Biochemist: This site on a tautomerase from Nocardia otitidiscaviarum mixes exposed strand backbone, greasy side chains and charged groups. How does a nanobody cover the nonpolar parts while compensating the polar ones for the water they lose?

The target is: MGHPGSQYYNPDLRPDEIDTLLRTNYLLVQASRAALGLISSEIVGMAVEPRPGAIVIHVAATRETPALAEDLDDIVSDLHASLSGGPEQNSVIITRVHRGWPDATWHSGSYAPFYIAKPDDD

The starting nanobody is: QVQLQESGGGLVQPGGSLRLSCAASGLTFSTYNMGWFRQAPGKEREFVAMITSNGGFTDYADSVKGRFTISRDNGKNTVYLQMDSLKPEDTAVYYCAATSRKSFSSTINSSWNSWGQGTQVTVSS

Here is the predicted structure of the unmutated complex.
Amino acid sequence: MGHPGSQYYNPDLRPDEIDTLLRTNYLLVQASRAALGLISSEIVGMAVEPRPGAIVIHVAATRETPALAEDLDDIVSDLHASLSGGPEQNSVIITRVHRGWPDATWHSGSYAPFYIAKPDDD
Amino acid sequence: QVQLQESGGGLVQPGGSLRLSCAASGLTFSTYNMGWFRQAPGKEREFVAMITSNGGFTDYADSVKGRFTISRDNGKNTVYLQMDSLKPEDTAVYYCAATSRKSFSSTINSSWNSWGQGTQVTVSS
């Protein structure tokens, strides 16, 4: 029999791909929790992009306001605190604001989205 | 005191190239993340490019991606912006910025602690 949870692994993944997936999943959980209560209506998408020595939090925003800047600082501060004492404690955390809605590139490559707003029904 | 000095600006024709340099002093350069911003007349200062202290991550504004390249030489305490395929809309004062913060918003001006005086880039026939 396999490991508990083996049904959740792609069996073709190489060991380095598994390590990347584990890091990404760890950071997804921490970033999602850090964003709780801080996702204002201007924010229409959020994704984590792990990089060597860095964690990039991509933010799609329809407006860039001082309140957005404060919310992003609070999210990053909460994330930094939650990573303390762990394997990412020395990683630099960068928010990158993208004007507008997430496009197709948010579903390709290195982005791991954890929030996409529901468009208005109008 | 951290001091940043840009150079390499000038007048260039559309389709041309320029290389900007930013020399840094008064800092341990290898611990600083570096960026370039620009400000056209009557507009807000906007993000252009950034490079992390270890060089492991670079990013660009969508309007310059594929045309501009940021790099750094820690031995010379200098960050560069290679600007190719220049367009009239690239005309602006270009500013070098630096931060040693471990968490910051790359596109938000107030996240950057130190700024240069700027160098003018004019793209015109």
């Amino acid at each position: 029999m396999g490991h508990p949870g083996s049904q959740y692994y792609n069996p073709d993944l190489r060991p380095d791909e598994i390590d990347t997936l584990l890091r990404t999943n760890y950071l997804l959980v921490q970033a999602s929790r850090a964003a709780l209560g801080l996702i204002s209506s201007e924010i229409v998408g959020m994704a984590v992009e792990p990089r060597p020595g860095a964690i990039v939090i991509h933010v799609a925003a329809t407006r860039e306001t001082p309140a957005l800047a404060e919310d992003l600082d609070d999210i990053v501060s909460d994330l930094h605190a939650s990573l303390s004492g762990g394997p990412e404690q020395n990683s630099v955390i960068i928010t990158r604001v993208h004007r507008g809605w997430p496009d197709a590139t948010w579903h390709s490559g290195s982005y791991a989205p954890f929030y996409i707003a529901k468009p208005d029904d109008d | 005191q951290v001091q940043l000095q840009e150079s390499g600006g000038g007048l260039v024709q559309p389709g041309g190239s320029l290389r900007l340099s930013c020399a840094a002093s008064g800092l341990t350069f290898s611990t600083y993340n570096m960026g370039w911003f620009r400000q056209a007349p009557g507009k807000e200062r906007e993000f252009v490019a950034m490079i992390t202290s270890n060089g492991g991550f670079t990013d660009y504004a969508d309007s310059v991606k594929g045309r501009f390249t940021i790099s750094r030489d820690n031995g010379k305490n200098t960050v560069y912006l290679q600007m190719d395929s220049l367009k009239p809309e690239d005309t602006a004062v270009y500013y070098c910025a630096a931060t040693s913060r471990k968490s910051f918003s790359s596109t938000i001006n107030s996240s950057w602690n130190s700024w240069g005086q700027g160098t003018q880039v004019t793209v015109s026939s």

Structural biologist: All the structures here, and all judgments of whether a mutation helps binding, are computed rather than measured. Numbering runs sequentially along each chain, without an antibody scheme.

Initially, the binder's CDR3 lies along a target strand, with Lys102, Phe104 and Ser106 hydrogen-bonding backbone to backbone with target Ile93 and Thr95. In CDR2, Phe57 rests on target Arg51, Val56 and Ile94, while binder Asp59 forms a salt bridge with target Arg96. Each design mutates the best nanobody so far, the parent sequence.

Biochemist: Briefly, what does Arg101→Tyr/Thr107→Asp do to binding?

Structural biologist: It is predicted to impair it severely. In the parent's CDR3, Arg101 grazes target Val92 and Thr107 lies against target Arg96. Aspartate might seem a natural partner for that arginine, but the mutant cannot be placed reliably, so no new contacts explain the loss.

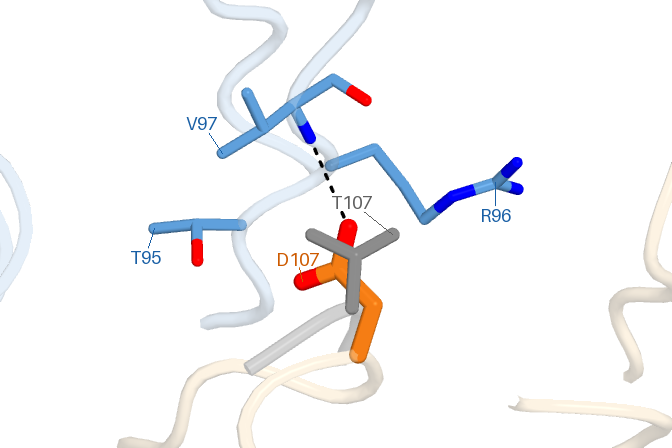
Thr107→Asp, with the old side chain gray, the new one orange, and target Thr95, Arg96 and Val97 blue. Only one of the repeated predictions is pictured each time, with dashes for its possible hydrogen bonds; the description keeps to bonds found in a majority of the models.

Biochemist: Your verdict on Asn33→Lys/Ser105→Leu?

Structural biologist: Highly detrimental, by prediction. Asn33 in CDR1 only brushes target Val92, whereas Ser105 in CDR3 hydrogen-bonds to target Thr95. Leucine lacks serine's hydroxyl, which may matter, but no dependable complex emerges and either mutation could be responsible.

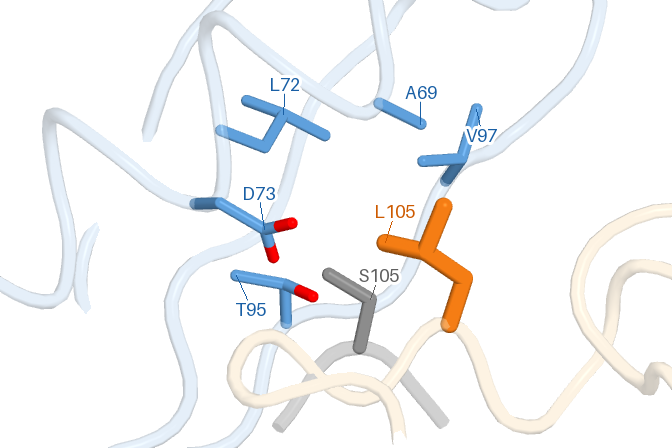
Ser105→Leu, with target Leu72, Asp73 and Thr95.

Biochemist: Does Phe57→Ile/Lys102→Glu favour binding or disfavour it?

Structural biologist: It disfavours it in the model. Ile57 keeps target Arg51 and reaches Ala54, but gives up Val56 and Ile94, suggesting that it cannot span the patch the ring covers. Glu102 trades the backbone bond with target Ile93 for a hydrogen bond to His80. New contacts from binder Phe47 and Thr58 do not compensate.

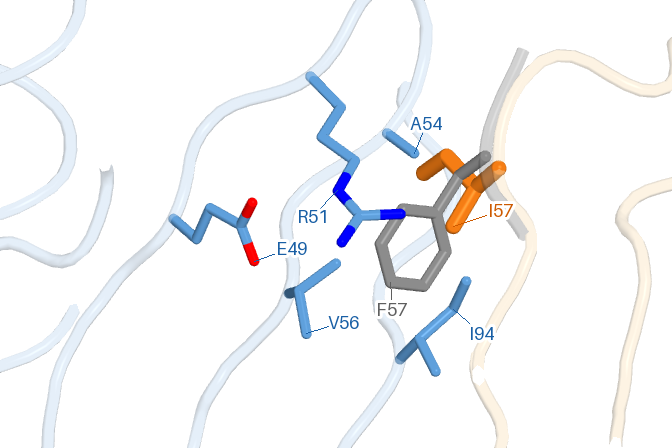
Phe57→Ile, with target Arg51, Ala54, Val56 and Ile94.

Biochemist: How does Thr52→Leu change affinity?

Structural biologist: Predicted affinity stays about the same, so the parent sequence stands. This CDR2 threonine skims target Val92 and Ile94, while the larger leucine settles on Val92. Binder Phe104 loses that same contact, so the packing may simply change hands. Polar changes are mixed too: binder Arg101 pairs with target Asp73, but binder Lys65 approaches the like-charged target Arg96.

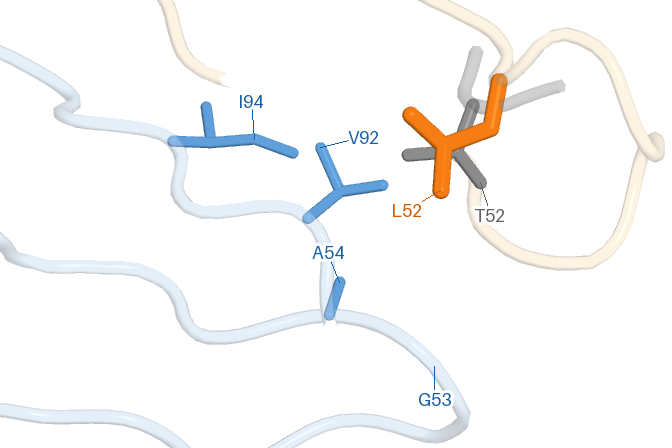
Thr52→Leu, with target Val92 and Ile94.

Biochemist: I'm curious whether Phe104→Tyr/Ser105→Leu holds the target more firmly than the parent sequence does.

Structural biologist: No, far less firmly, as modelled. Phe104 normally covers target Val92 and Ile94 and pairs with the strand backbone. Now the nanobody shifts: Tyr104 meets target Leu72, Asp73 and Thr95, while Leu105 lies on target Ile94 and makes a backbone hydrogen bond to Thr95. Binder Lys102 also loses its backbone bond, so disrupted strand pairing is a plausible cause.

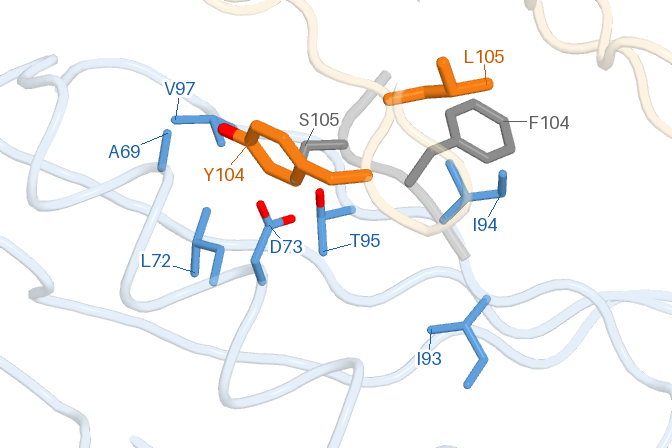
Phe104→Tyr/Ser105→Leu, with target Leu72, Asp73, Ile94 and Thr95.

Biochemist: In brief, Asp59→Tyr/Ser103→Val and binding?

Structural biologist: The prediction is a large impairment. Tyrosine removes the charge that pairs with target Arg96, and valine puts a branched side chain where Ser103 meets target Ile93. I suspect the lost salt bridge, but there is no trustworthy mutant arrangement to inspect.

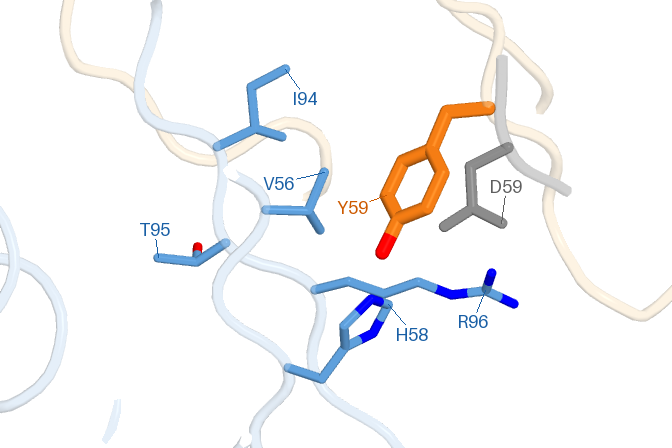
Asp59→Tyr, with target His58, Ile94 and Arg96.

Biochemist: What is the verdict on Lys102→Leu/Ser105→Tyr?

Structural biologist: Detrimental to computed binding. Leu102 leans on target His80 but loses the backbone bond to Ile93. Tyr105 lies across target Leu72, Asp73 and Thr95 without serine's hydrogen bond. Extra packing seems a poor exchange for those bonds to the strand.

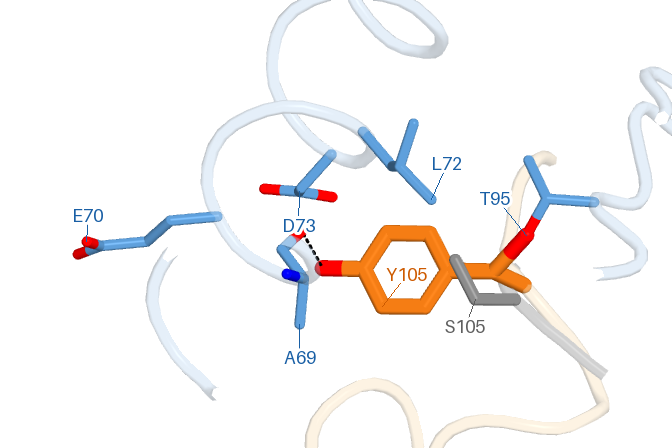
Ser105→Tyr, with target Leu72, Asp73 and Thr95.

Biochemist: Is binding favoured or disfavoured by Ser103→Phe?

Structural biologist: Neither, the prediction suggests, and serine stays. The ring keeps serine's contact with target Ile93 and adds Val76, Ser77 and His80 on the helix. The contacts do not explain why that wider coverage brings no gain.

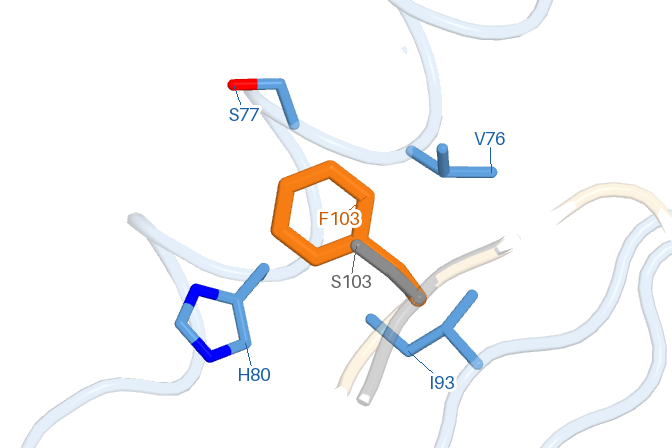
Ser103→Phe, with target Val76, Ser77, His80 and Ile93.

Biochemist: What happens to affinity with Thr52→Val/Arg101→Tyr?

Structural biologist: It is expected to fall. Both original residues lightly touch target Val92. Val52 retains only a glancing contact with target Ile94, and Tyr101 finds no lasting partner. Such marginal changes leave the decline largely unexplained.

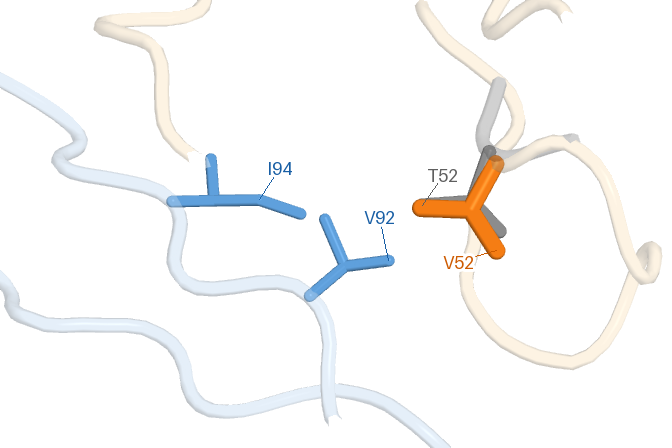
Thr52→Val, with target Val92 and Ile94.

Biochemist: Would Thr107→Asn/Ile108→Trp leave the target more firmly bound?

Structural biologist: Yes, by prediction, and this becomes the parent sequence. In CDR3, Asn107 stays against target Arg96 and adds a hydrogen bond to the Val97 backbone. Where Ile108 meets only target Ala69, tryptophan also covers Leu72 and Val97 and hydrogen-bonds to Glu64. Binder Asn54 gains a bond to the target Pro52 backbone as well. An indole, with its broad face and NH donor, seems suited to this mixed patch, though neither mutation can be credited alone.

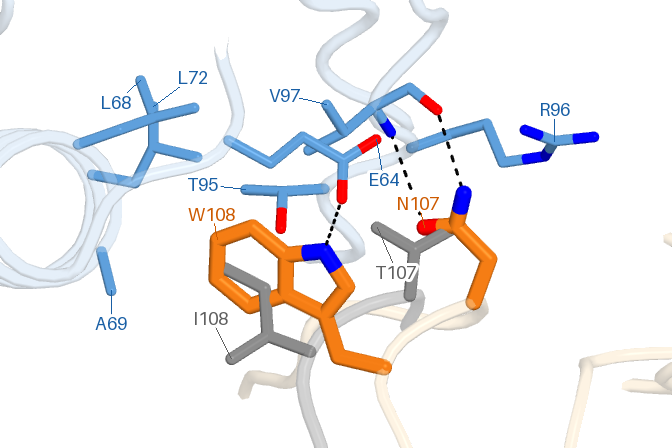
Thr107→Asn/Ile108→Trp, with target Glu64, Ala69, Leu72, Arg96 and Val97.

Biochemist: Briefly, the effect of Phe57→Tyr?

Structural biologist: It improves predicted binding and is carried forward. The ring still sits on target Arg51, Val56 and Ile94. A hydroxyl may suit the polar rim of that patch, but no new hydrogen bond appears to account for the gain.

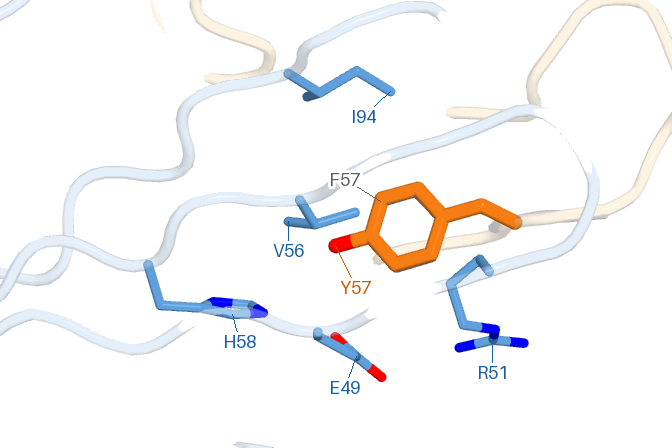
Phe57→Tyr, with target Glu49, Arg51, Val56 and Ile94.

Biochemist: And the verdict on Asp59→Glu/Ser103→Thr?

Structural biologist: Strongly detrimental in the model. Glu59 keeps the salt bridge with target Arg96, and Thr103 touches target Val76 as well as Ile93. However, binder Asn54, Gly56 and Tyr60 lose hydrogen bonds to target Pro52, Arg51 and Arg96, respectively. Perhaps the longer acid or the added methyl group displaces CDR2 and the adjoining framework.

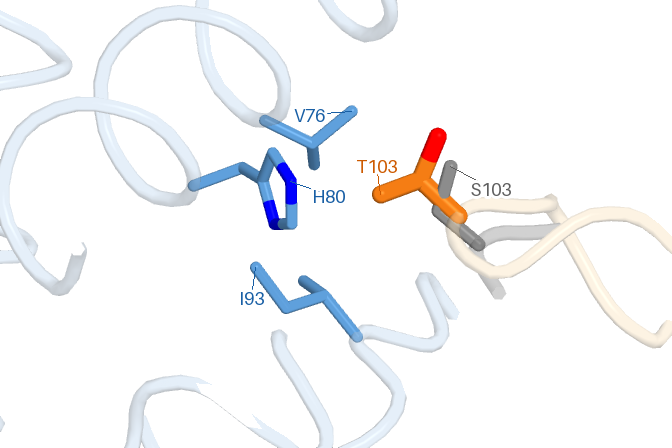
Ser103→Thr, with target Val76, His80 and Ile93.

Biochemist: Does Lys102→Arg work for binding or against it?

Structural biologist: Neither, as computed, so lysine remains. Arginine preserves the positive charge and the backbone bond to target Ile93, and adds a hydrogen bond to the backbone of target Gln89. That bond may do little more than replace one to water.

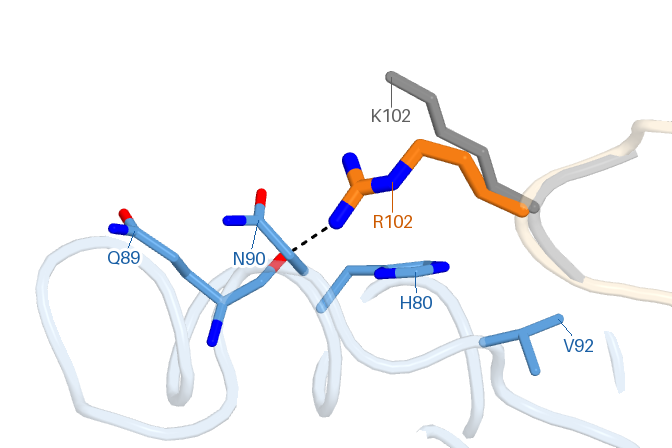
Lys102→Arg, with target His80, Gln89 and Val92.

Biochemist: How does affinity respond to Asp59→Trp/Ser106→Gly?

Structural biologist: It is predicted to drop sharply. Tryptophan cannot reproduce the salt bridge to target Arg96, and glycine may loosen the backbone that pairs with target Thr95. Both ideas rest on the parent's contacts, because the mutant's position on the target is uncertain.

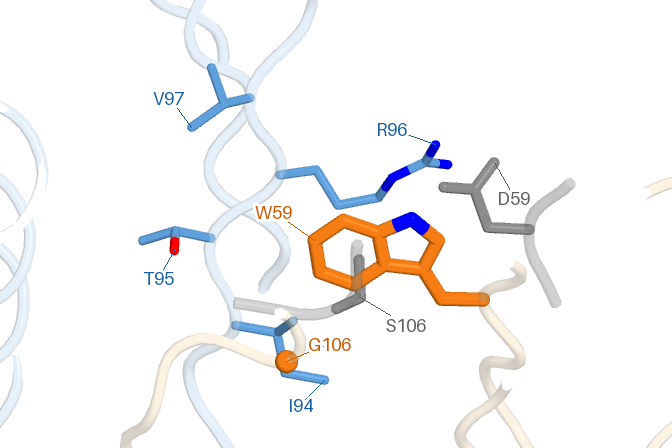
Asp59→Trp/Ser106→Gly, with target Ile94, Thr95 and Arg96.

Biochemist: I wonder whether Lys102→Arg/Ser106→Asn gives a firmer hold than the parent sequence.

Structural biologist: No, the modelled hold is weaker. Both positions keep their backbone bonds, while Arg102 adds target His80 and Gln89, and Asn106 presses against target Ile94 and Arg96. Since Arg102 alone is neutral, suspicion falls on asparagine or the combination, possibly through crowding beside the strand.

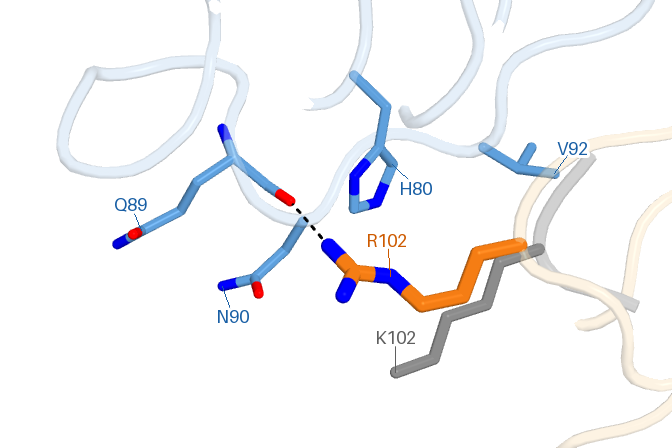
Lys102→Arg in this paired design, with target His80 and Gln89.

Biochemist: In short, what does Asn107→Tyr do?

Structural biologist: It impairs predicted binding. Tyrosine still lies on target Arg96 and now hydrogen-bonds to it, but the bond to the target Val97 backbone disappears. Neighbouring binder Trp108 also loses target Glu64 and Val97, suggesting that the bulky ring unsettles the indole.

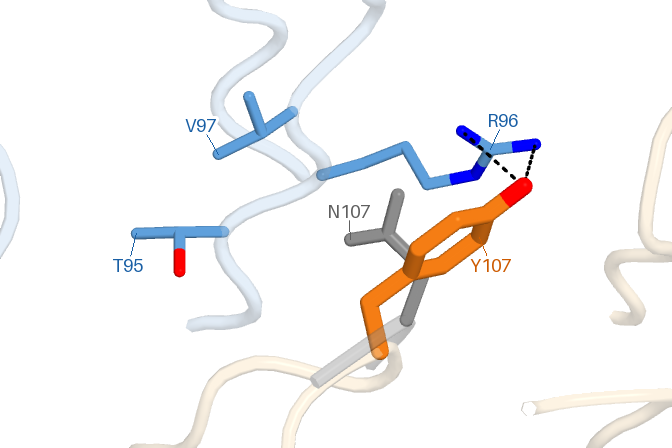
Asn107→Tyr, with target Thr95, Arg96 and Val97.

Biochemist: Your verdict on Tyr57→Gln/Arg101→Met?

Structural biologist: Very detrimental, computationally. Glutamine removes the ring lying over target Arg51, Val56 and Ile94, and methionine removes a charge at the fringe near target Val92. Losing the ring is a plausible cause, but no convincing complex emerges, and the other designs replacing binder Arg101 also fare poorly.

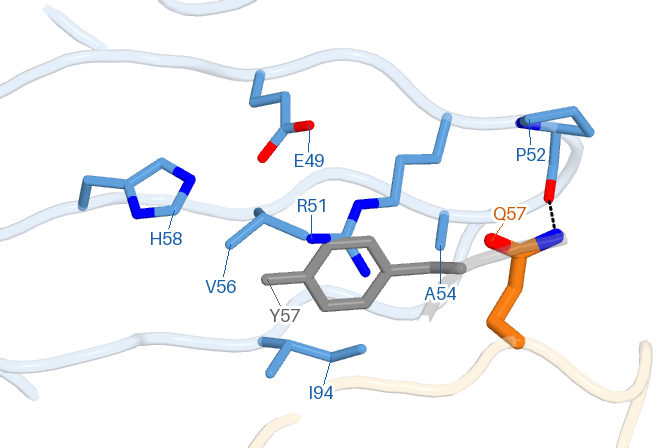
Tyr57→Gln, with target Arg51, Val56 and Ile94.

Biochemist: Does Ser106→Ala/Asn113→Asp favour binding or disfavour it?

Structural biologist: It favours it in the prediction, and both mutations are kept. Ala106 makes the same backbone bond to target Thr95 as serine, and CDR3 position 113 has no persistent target contact before or after. The contacts therefore offer no explanation, though loop conformation or overall charge could contribute.

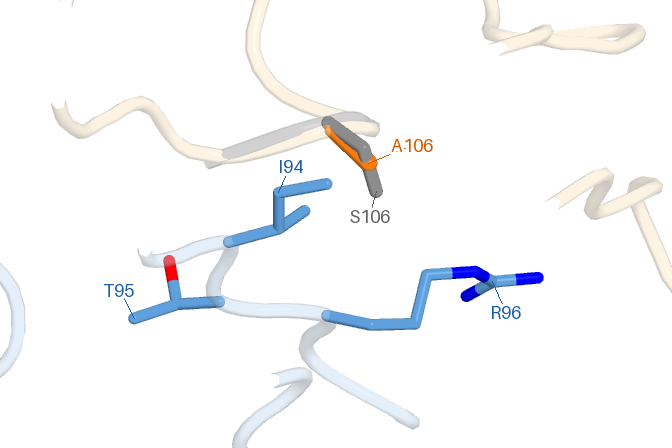
Ser106→Ala, with target Ile94, Thr95 and Arg96.

Biochemist: Which design is best overall?

Structural biologist: The one carrying Phe57→Tyr/Ser106→Ala/Thr107→Asn/Ile108→Trp/Asn113→Asp. It is predicted to bind far better than the starting nanobody, with a confidently modelled interface.

Its sequence is: QVQLQESGGGLVQPGGSLRLSCAASGLTFSTYNMGWFRQAPGKEREFVAMITSNGGYTDYADSVKGRFTISRDNGKNTVYLQMDSLKPEDTAVYYCAATSRKSFSANWNSSWDSWGQGTQVTVSS

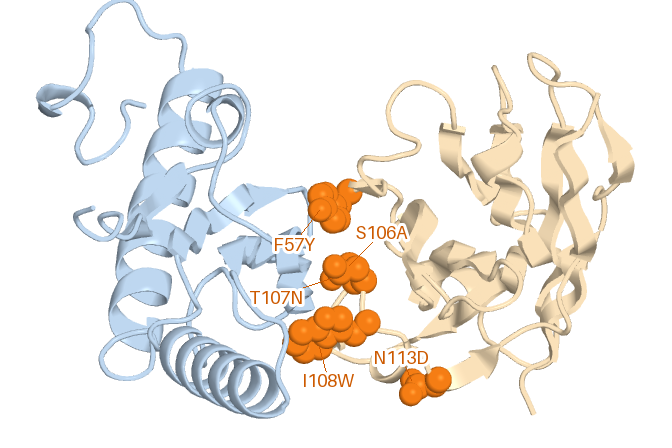
The final complex, with the target pale blue, the binder pale orange, and side chains that differ from the start as orange spheres.

Biochemist: So what does this target want from a binder?

Structural biologist: The predictions favour a CDR3 that pairs with the backbone of target Ile93 and Thr95. That segment does best with lysine or arginine at 102, phenylalanine at 104 over target Val92 and Ile94, a hydrogen-bonding serine at 105 and a small side chain such as alanine at 106. Beyond it, binder Asn107 and Trp108 are favoured together, reaching target Val97, Glu64 and the helix. In CDR2, the preference is for an aromatic ring at 57, especially tyrosine, and aspartate at 59 facing target Arg96.

They argue against trading strand hydrogen bonds for bulk, or placing tyrosine at 107 beside the tryptophan. Designs that replace binder Asp59, Arg101 or Ser105, or remove the ring at 57, all fare worse, although each carries another mutation too. Extra contacts from binder positions 52, 102 and 103 bring no predicted gain on their own, so added bulk looks most promising where it reaches new surface while leaving the strand pairing and CDR2 contacts intact.